# Reading the interface between a minibinder and a bacterial carrier domain

The target is a bacterial carrier domain-containing protein, or possibly one domain of it. The binding site is a largely hydrophobic patch of helix and loop, bordered by polar and acidic residues.

Target sequence: MNKQHVIDDLYLIMKDDMQLPHMDQFHANARLNQDLYLDSVQFLQLLLNLELKKGYNIPDDALSGEAFVSVDSLAEFLLSLQQEAV

Starting minibinder, 94 residues: GSQDIKDVIDYLDKYADPKDQTIIDIKEVLKAIKKAVDEDSKDSIDEGKDKFNNFLDNFPFDDLRELVKLLAKDKKIWTKFVQSVVAFYNHINQ

Folding the sequences together gives this model.
């Protein structure tokens, strides 16, 4: 698993499972709130879908404010969690 | 389920800072959602919707991060929280 794989998972969940409306603006540097317009519930939905449909783990002590800023920062955060679980 | 919401509230009562405004706000929302589920009345659902939408409109990502960190310490609680919130969100936006 690499960061691009995680970015692809984010895209698929957000586009296909969540049917978010601004997916033409999706790219690695897109900011979740400012560019993709994710609100707090949509962010919670994203995390839950990643856990249930893609098997991601989100341990309590790994979360940081940087993880919620952009697609890239969320993907890096998620990747670090999966590599530690392996 | 209503028991899942109670489990989340009990967890927050046990482990969260009771003076933290984000914790106070989310507990108020969870209690309103639980009341709406338990009573299934127009008044309780309308109150839950109002509190839920107000919380979402005013909830910055930084406060969300701290809430998630606390809830994610117990994976069962985290799952119950998100599922309850998402289920209610979907219900009121039908």

At the outset, binder helix 3 meets target V41, helix 4 covers target F43, L44 and L63, and helix 5 lies along target L44, L47 and L48. All structures and binding effects here are computed estimates that only experiments could confirm.

Each design is compared with the reference, the best design so far. Residues belong to the binder unless marked as the target's.

## 1. F52->I

True or false: compared with the starting reference, F52->I changes binding very little.

Prediction: True. Isoleucine rests against target V41 just as phenylalanine does, suggesting that this helix 3 contact needs no aromatic ring. The reference stays.

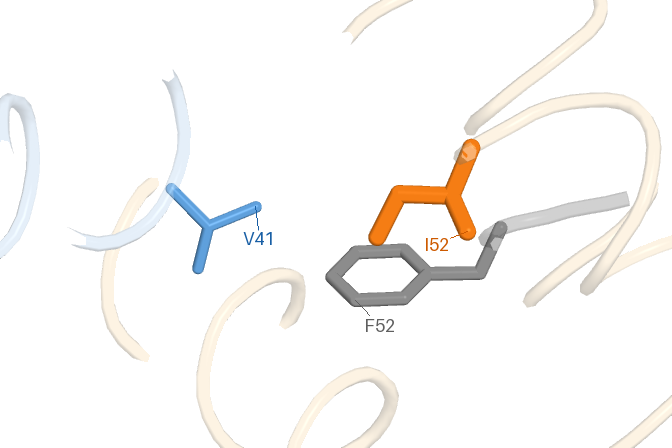
F52->I beside target V41, with the old side chain gray, the new one orange and target residues blue. Dashes in these pictures mark polar contacts in a single prediction; the discussion ignores those that don't recur across predictions.

## 2. L56->F and A72->K

Would a design with L56->F and A72->K be a stronger or a weaker candidate?

Prediction: Far stronger, it seems. On helix 4, A72 only grazes target D60, whereas lysine forms a salt bridge with target E51 and a hydrogen bond to the backbone of target I58. On helix 3, F56 keeps the contact with target V41 and adds a backbone hydrogen bond to target S40.

A positive charge plausibly suits this acidic rim, but the pose also shifts, and neither mutation can take sole credit. Both enter the reference.

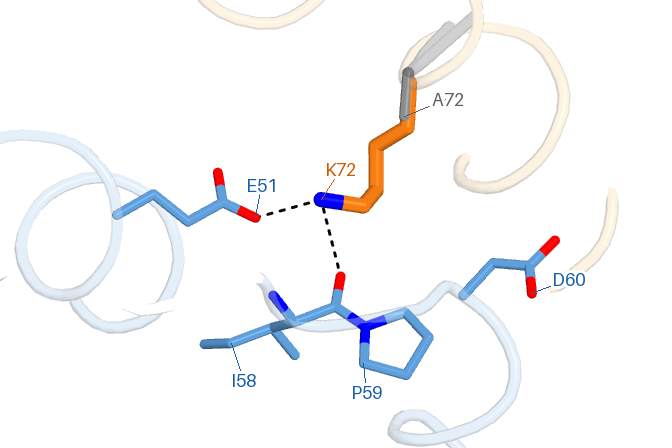
A72->K near target E51, I58 and D60, with the old binder laid onto the new pose.

## 3. T79->F and V86->H

Do T79->F and V86->H make this a weaker binder?

Prediction: Yes, weaker. On helix 5, F79 extends threonine's contact with target L48 to target L52, while H86, like valine, touches target Q45. The contacts do not explain the decline, though either larger side chain may fit awkwardly. Neither is kept.

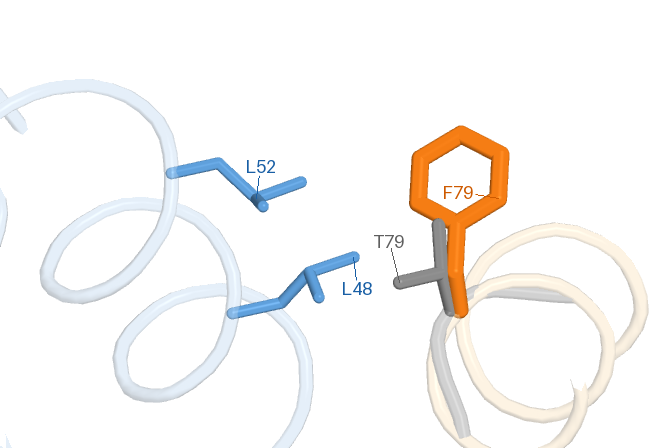
T79->F beside target L48 and L52.

## 4. F52->M

What is the expected affinity change for F52->M?

Prediction: None to speak of. Methionine gives up steady contact with target V41, while F56 gains packing against target S40 and L44, perhaps compensating. F52 remains.

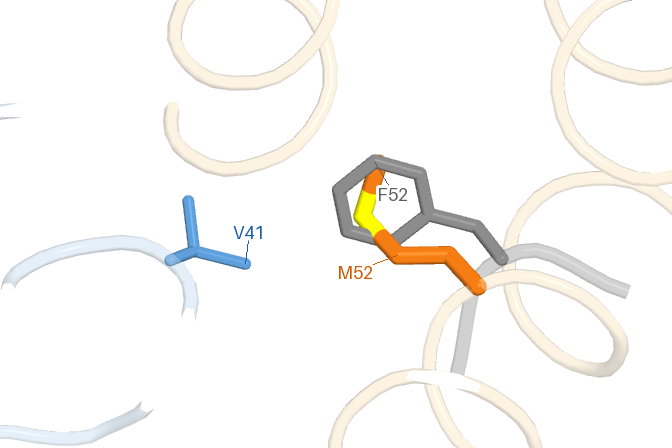
F52->M with target V41.

## 5. F61->A

Is F61->A likely to hurt the interaction?

Prediction: No, it should actually help. Removing this helix 4 ring loses its contact with target F43, and the hydrogen bond from F56 to target S40 also goes. In exchange, R65 hydrogen-bonds to the backbone of target L63, and K69 to target S64. Less bulk may let the helix settle against that loop. A61 joins the reference.

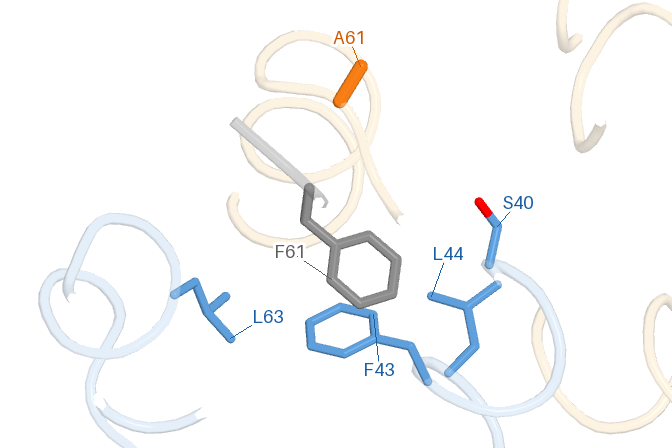
F61->A with target S40, F43, L44 and L63.

## 6. V82->F

Is V82->F a mutation we would regret ordering?

Prediction: Probably; binding gets far worse. Valine on helix 5 nestles against target L44 and L48, but with phenylalanine the binder cannot be placed reliably. A likely reading is that the ring is too large for the space. V82 stays.

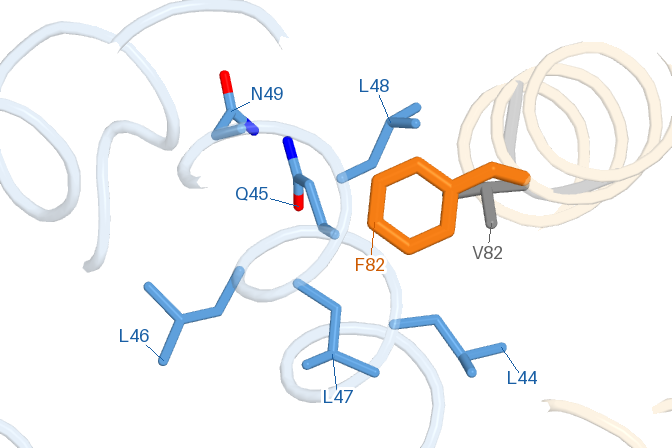
V82->F laid onto the reference pose, beside target L44 through N49.

## 7. R65->I

True or false: compared with the reference, R65->I changes binding very little.

Prediction: False; binding improves. Arginine touches target L63 and hydrogen-bonds to its backbone. Isoleucine forfeits that bond but lies against both target F43 and L63, a nonpolar pair that probably suits it better. Along the same helix, L64 gains contact with target F43, and K73 forms a salt bridge with target D60. I65 is carried forward.

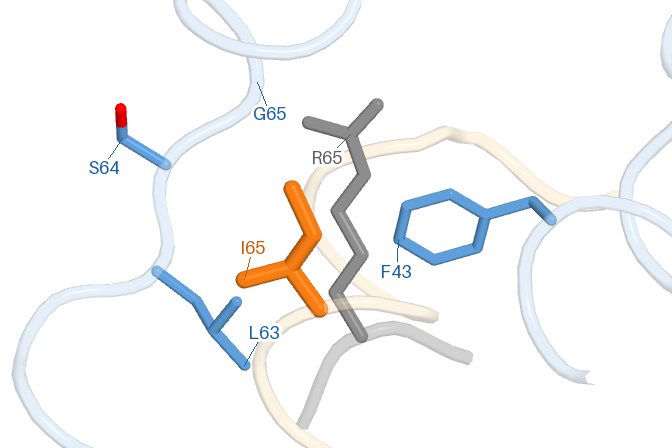
R65->I with target F43, L63, S64 and G65.

## 8. F56->L and F81->I

Would F56->L with F81->I give a stronger or a weaker candidate?

Prediction: Much weaker, it seems. In the reference, F56 hydrogen-bonds to target S40 and presses against target S40 and V41. Leucine keeps all but the packing on that serine. On helix 5, I81 loses phenylalanine's contact with target L44, and T79 leaves target L48. Two smaller side chains probably cover the patch less fully, though their shares cannot be separated. Both are dropped.

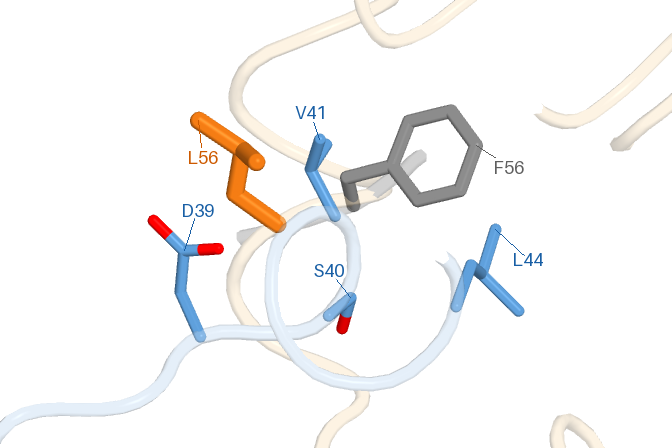
F56->L with target D39, S40, V41 and L44.

## 9. T79->V

Does T79->V weaken the binder?

Prediction: No, binding is about unchanged. Threonine rests on target L48, which the similarly sized valine only brushes. The hydroxyl appears dispensable, and the reference stands.

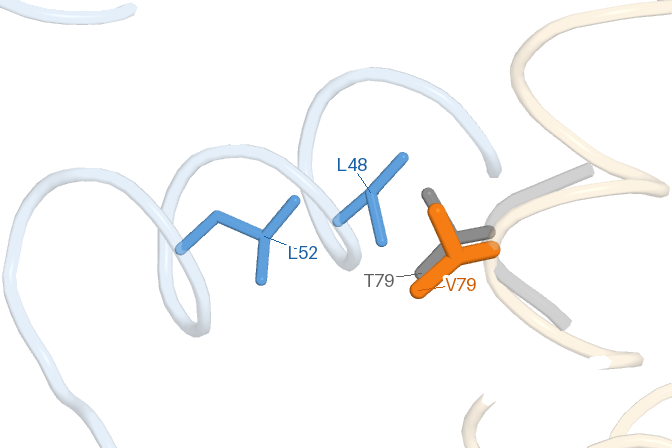
T79->V near target L48 and L52.

## 10. F56->M and K75->I

What affinity change should we expect from F56->M with K75->I?

Prediction: A decrease. Methionine still meets target V41 but loses both the packing and the hydrogen bond at target S40. Position 75, on helix 5, has no stable target contact either way. That points toward position 56 without clearing K75->I. Neither is adopted.

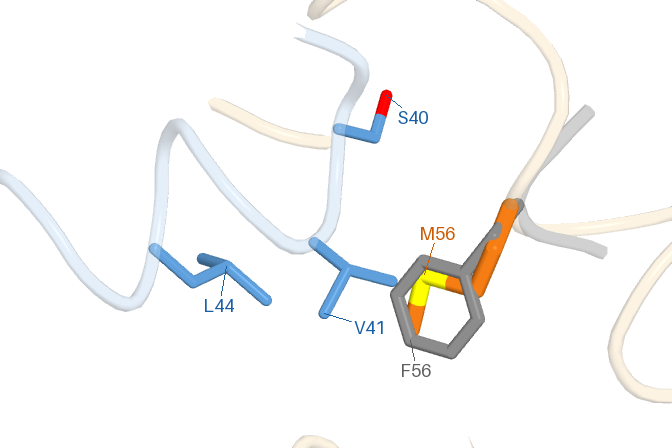
F56->M with target S40, V41 and L44.

## 11. K72->R

Could you tell me whether K72->R is likely to hurt the interaction?

Prediction: Yes, it likely does. Arginine preserves the bonds to target E51 and I58 and adds a salt bridge to target D60. However, lysine's packing against target I58 and D60 disappears, and V68 leaves target L63. Fit may matter more here than another charge pair, so K72 stays.

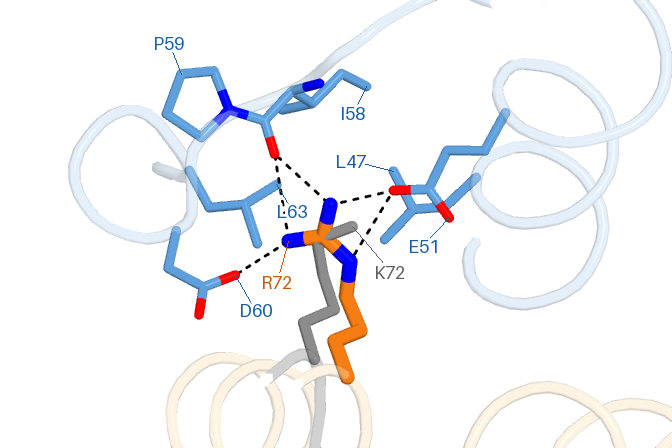
K72->R among target E51, I58, D60 and L63.

## 12. L64->H

Would we regret ordering L64->H, as far as binding goes?

Prediction: Probably; binding gets much worse. Leucine on helix 4 touches target S40, F43 and L44, while histidine holds none of them. I65 and K69 also lose target L63. A polar ring seems poorly suited to the hydrophobic centre of the site. L64 is retained.

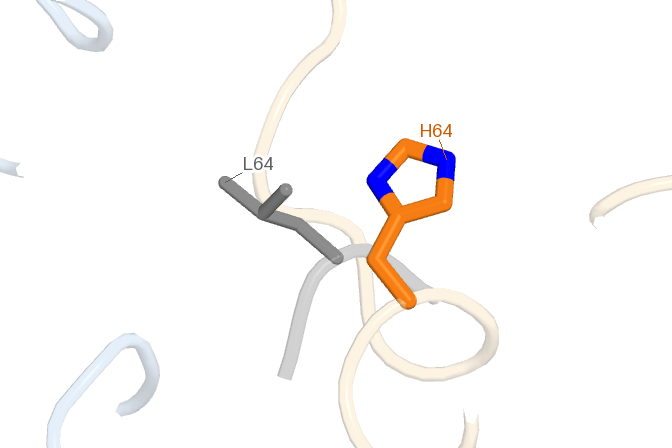
L64->H with the old binder laid onto the new pose and no target residue close enough to draw.

## 13. F56->S

True or false: F56->S makes little difference to binding.

Prediction: False; binding deteriorates. Serine makes a backbone-to-backbone hydrogen bond with target S40 but loses the ring's packing on target S40 and V41. This single mutation suggests that the side chain contributes beyond the hydrogen bond. F56 remains.

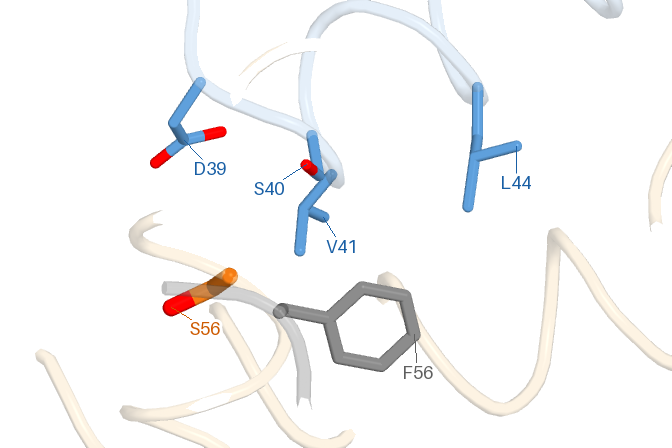
F56->S with target D39, S40, V41 and L44.

## 14. Y11->L and W78->F

Is a design with Y11->L and W78->F a stronger or a weaker candidate?

Prediction: Weaker, it seems. Tryptophan on helix 5 spans target L44, L47 and L48 and hydrogen-bonds to target E51. Phenylalanine, smaller and lacking the ring NH, keeps only target L47 and L48. Position 11, on helix 1, makes no lasting target contact in either form, so W78->F is the likelier cause, though it is not isolated. Both are set aside.

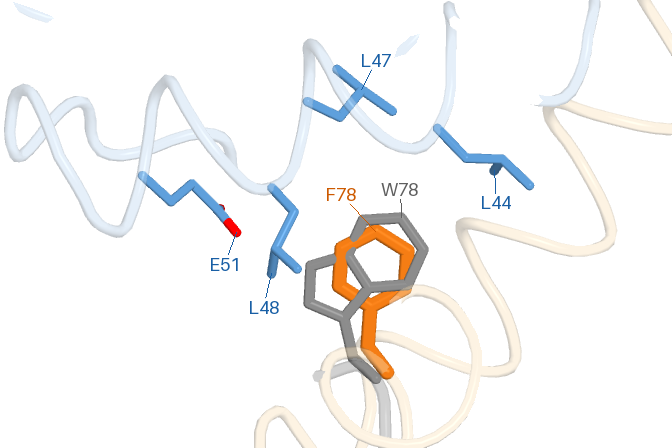
W78->F with target L44, L47, L48 and E51.

## 15. I33->V

Does I33->V make for a weaker binder?

Prediction: No, binding is essentially unchanged. Neither residue at this helix 2 position engages the target, and the fold presumably tolerates one carbon fewer. The reference holds.

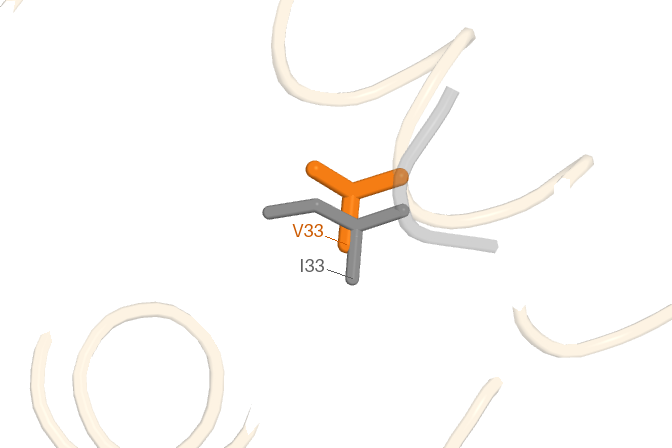
I33->V, with no target residue near enough to draw.

## 16. F52->Q

What is the expected affinity change for F52->Q?

Prediction: None to speak of. Glutamine merely skims target V41, where phenylalanine sits against it. With isoleucine, methionine and a polar residue all tolerated, this contact seems to contribute little. F52 stays.

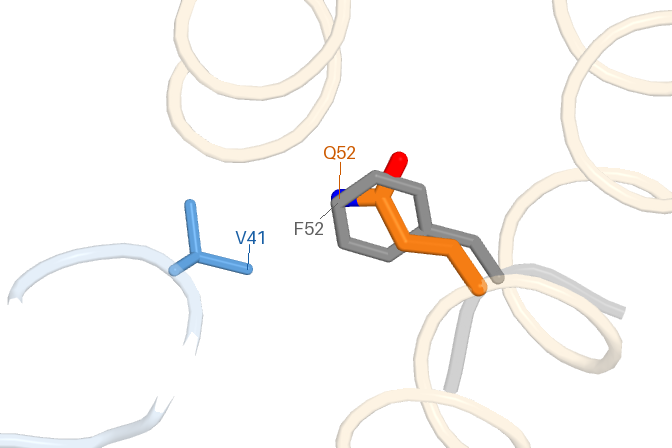
F52->Q near target V41.

## 17. W78->V

Is W78->V likely to harm the interaction?

Prediction: Yes, and badly. Valine loses the contacts with target L44, L47 and L48 and the hydrogen bond to target E51, while T79 also parts from target L48. It is probably too short to reach the surface that tryptophan covers. W78 is kept.

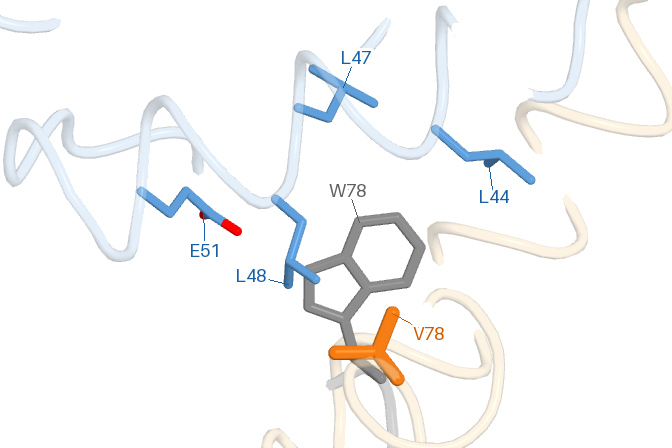
W78->V with target L44, L47, L48 and E51.

## What this target wants from a binder

The best overall is design 7, which carries L56->F, F61->A, R65->I and A72->K. It is predicted to bind far better than the start, with a confidently modelled interface.

Final sequence: GSQDIKDVIDYLDKYADPKDQTIIDIKEVLKAIKKAVDEDSKDSIDEGKDKFNNFFDNFPADDLIELVKLLKKDKKIWTKFVQSVVAFYNHINQ

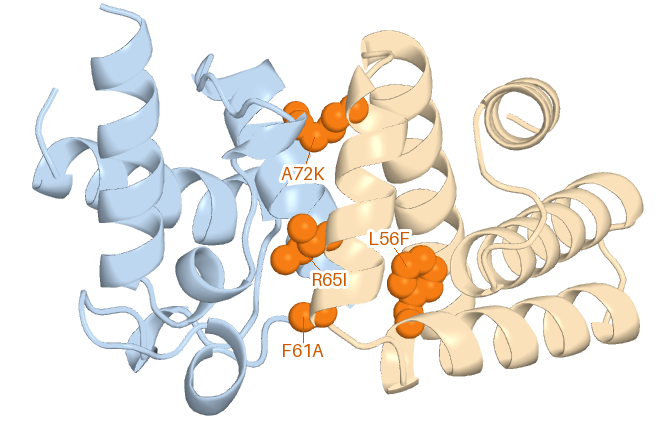
The final complex, with the target pale blue, the binder pale orange and side chains that differ from the start as orange spheres.

The predictions favor a closely fitted hydrophobic centre. Aliphatic L64 and I65 together cover target F43, L44 and L63, and compact V82 meets target L44 and L48. Large aromatics suit other positions: F56 over target S40 and V41, W78 across the target's leucines with a hydrogen bond to target E51, and possibly F81 against target L44.

At the acidic rim, they favor lysine over arginine at position 72, paired with target E51. Position 61 does better with alanine than with phenylalanine, while positions 33 and 52 tolerate the substitutions tried, and position 79 accepts valine.

The predictions argue against a bulky ring at 82, a polar ring at 64, smaller side chains at 56 or 78, and enlarging 79 and 86 together.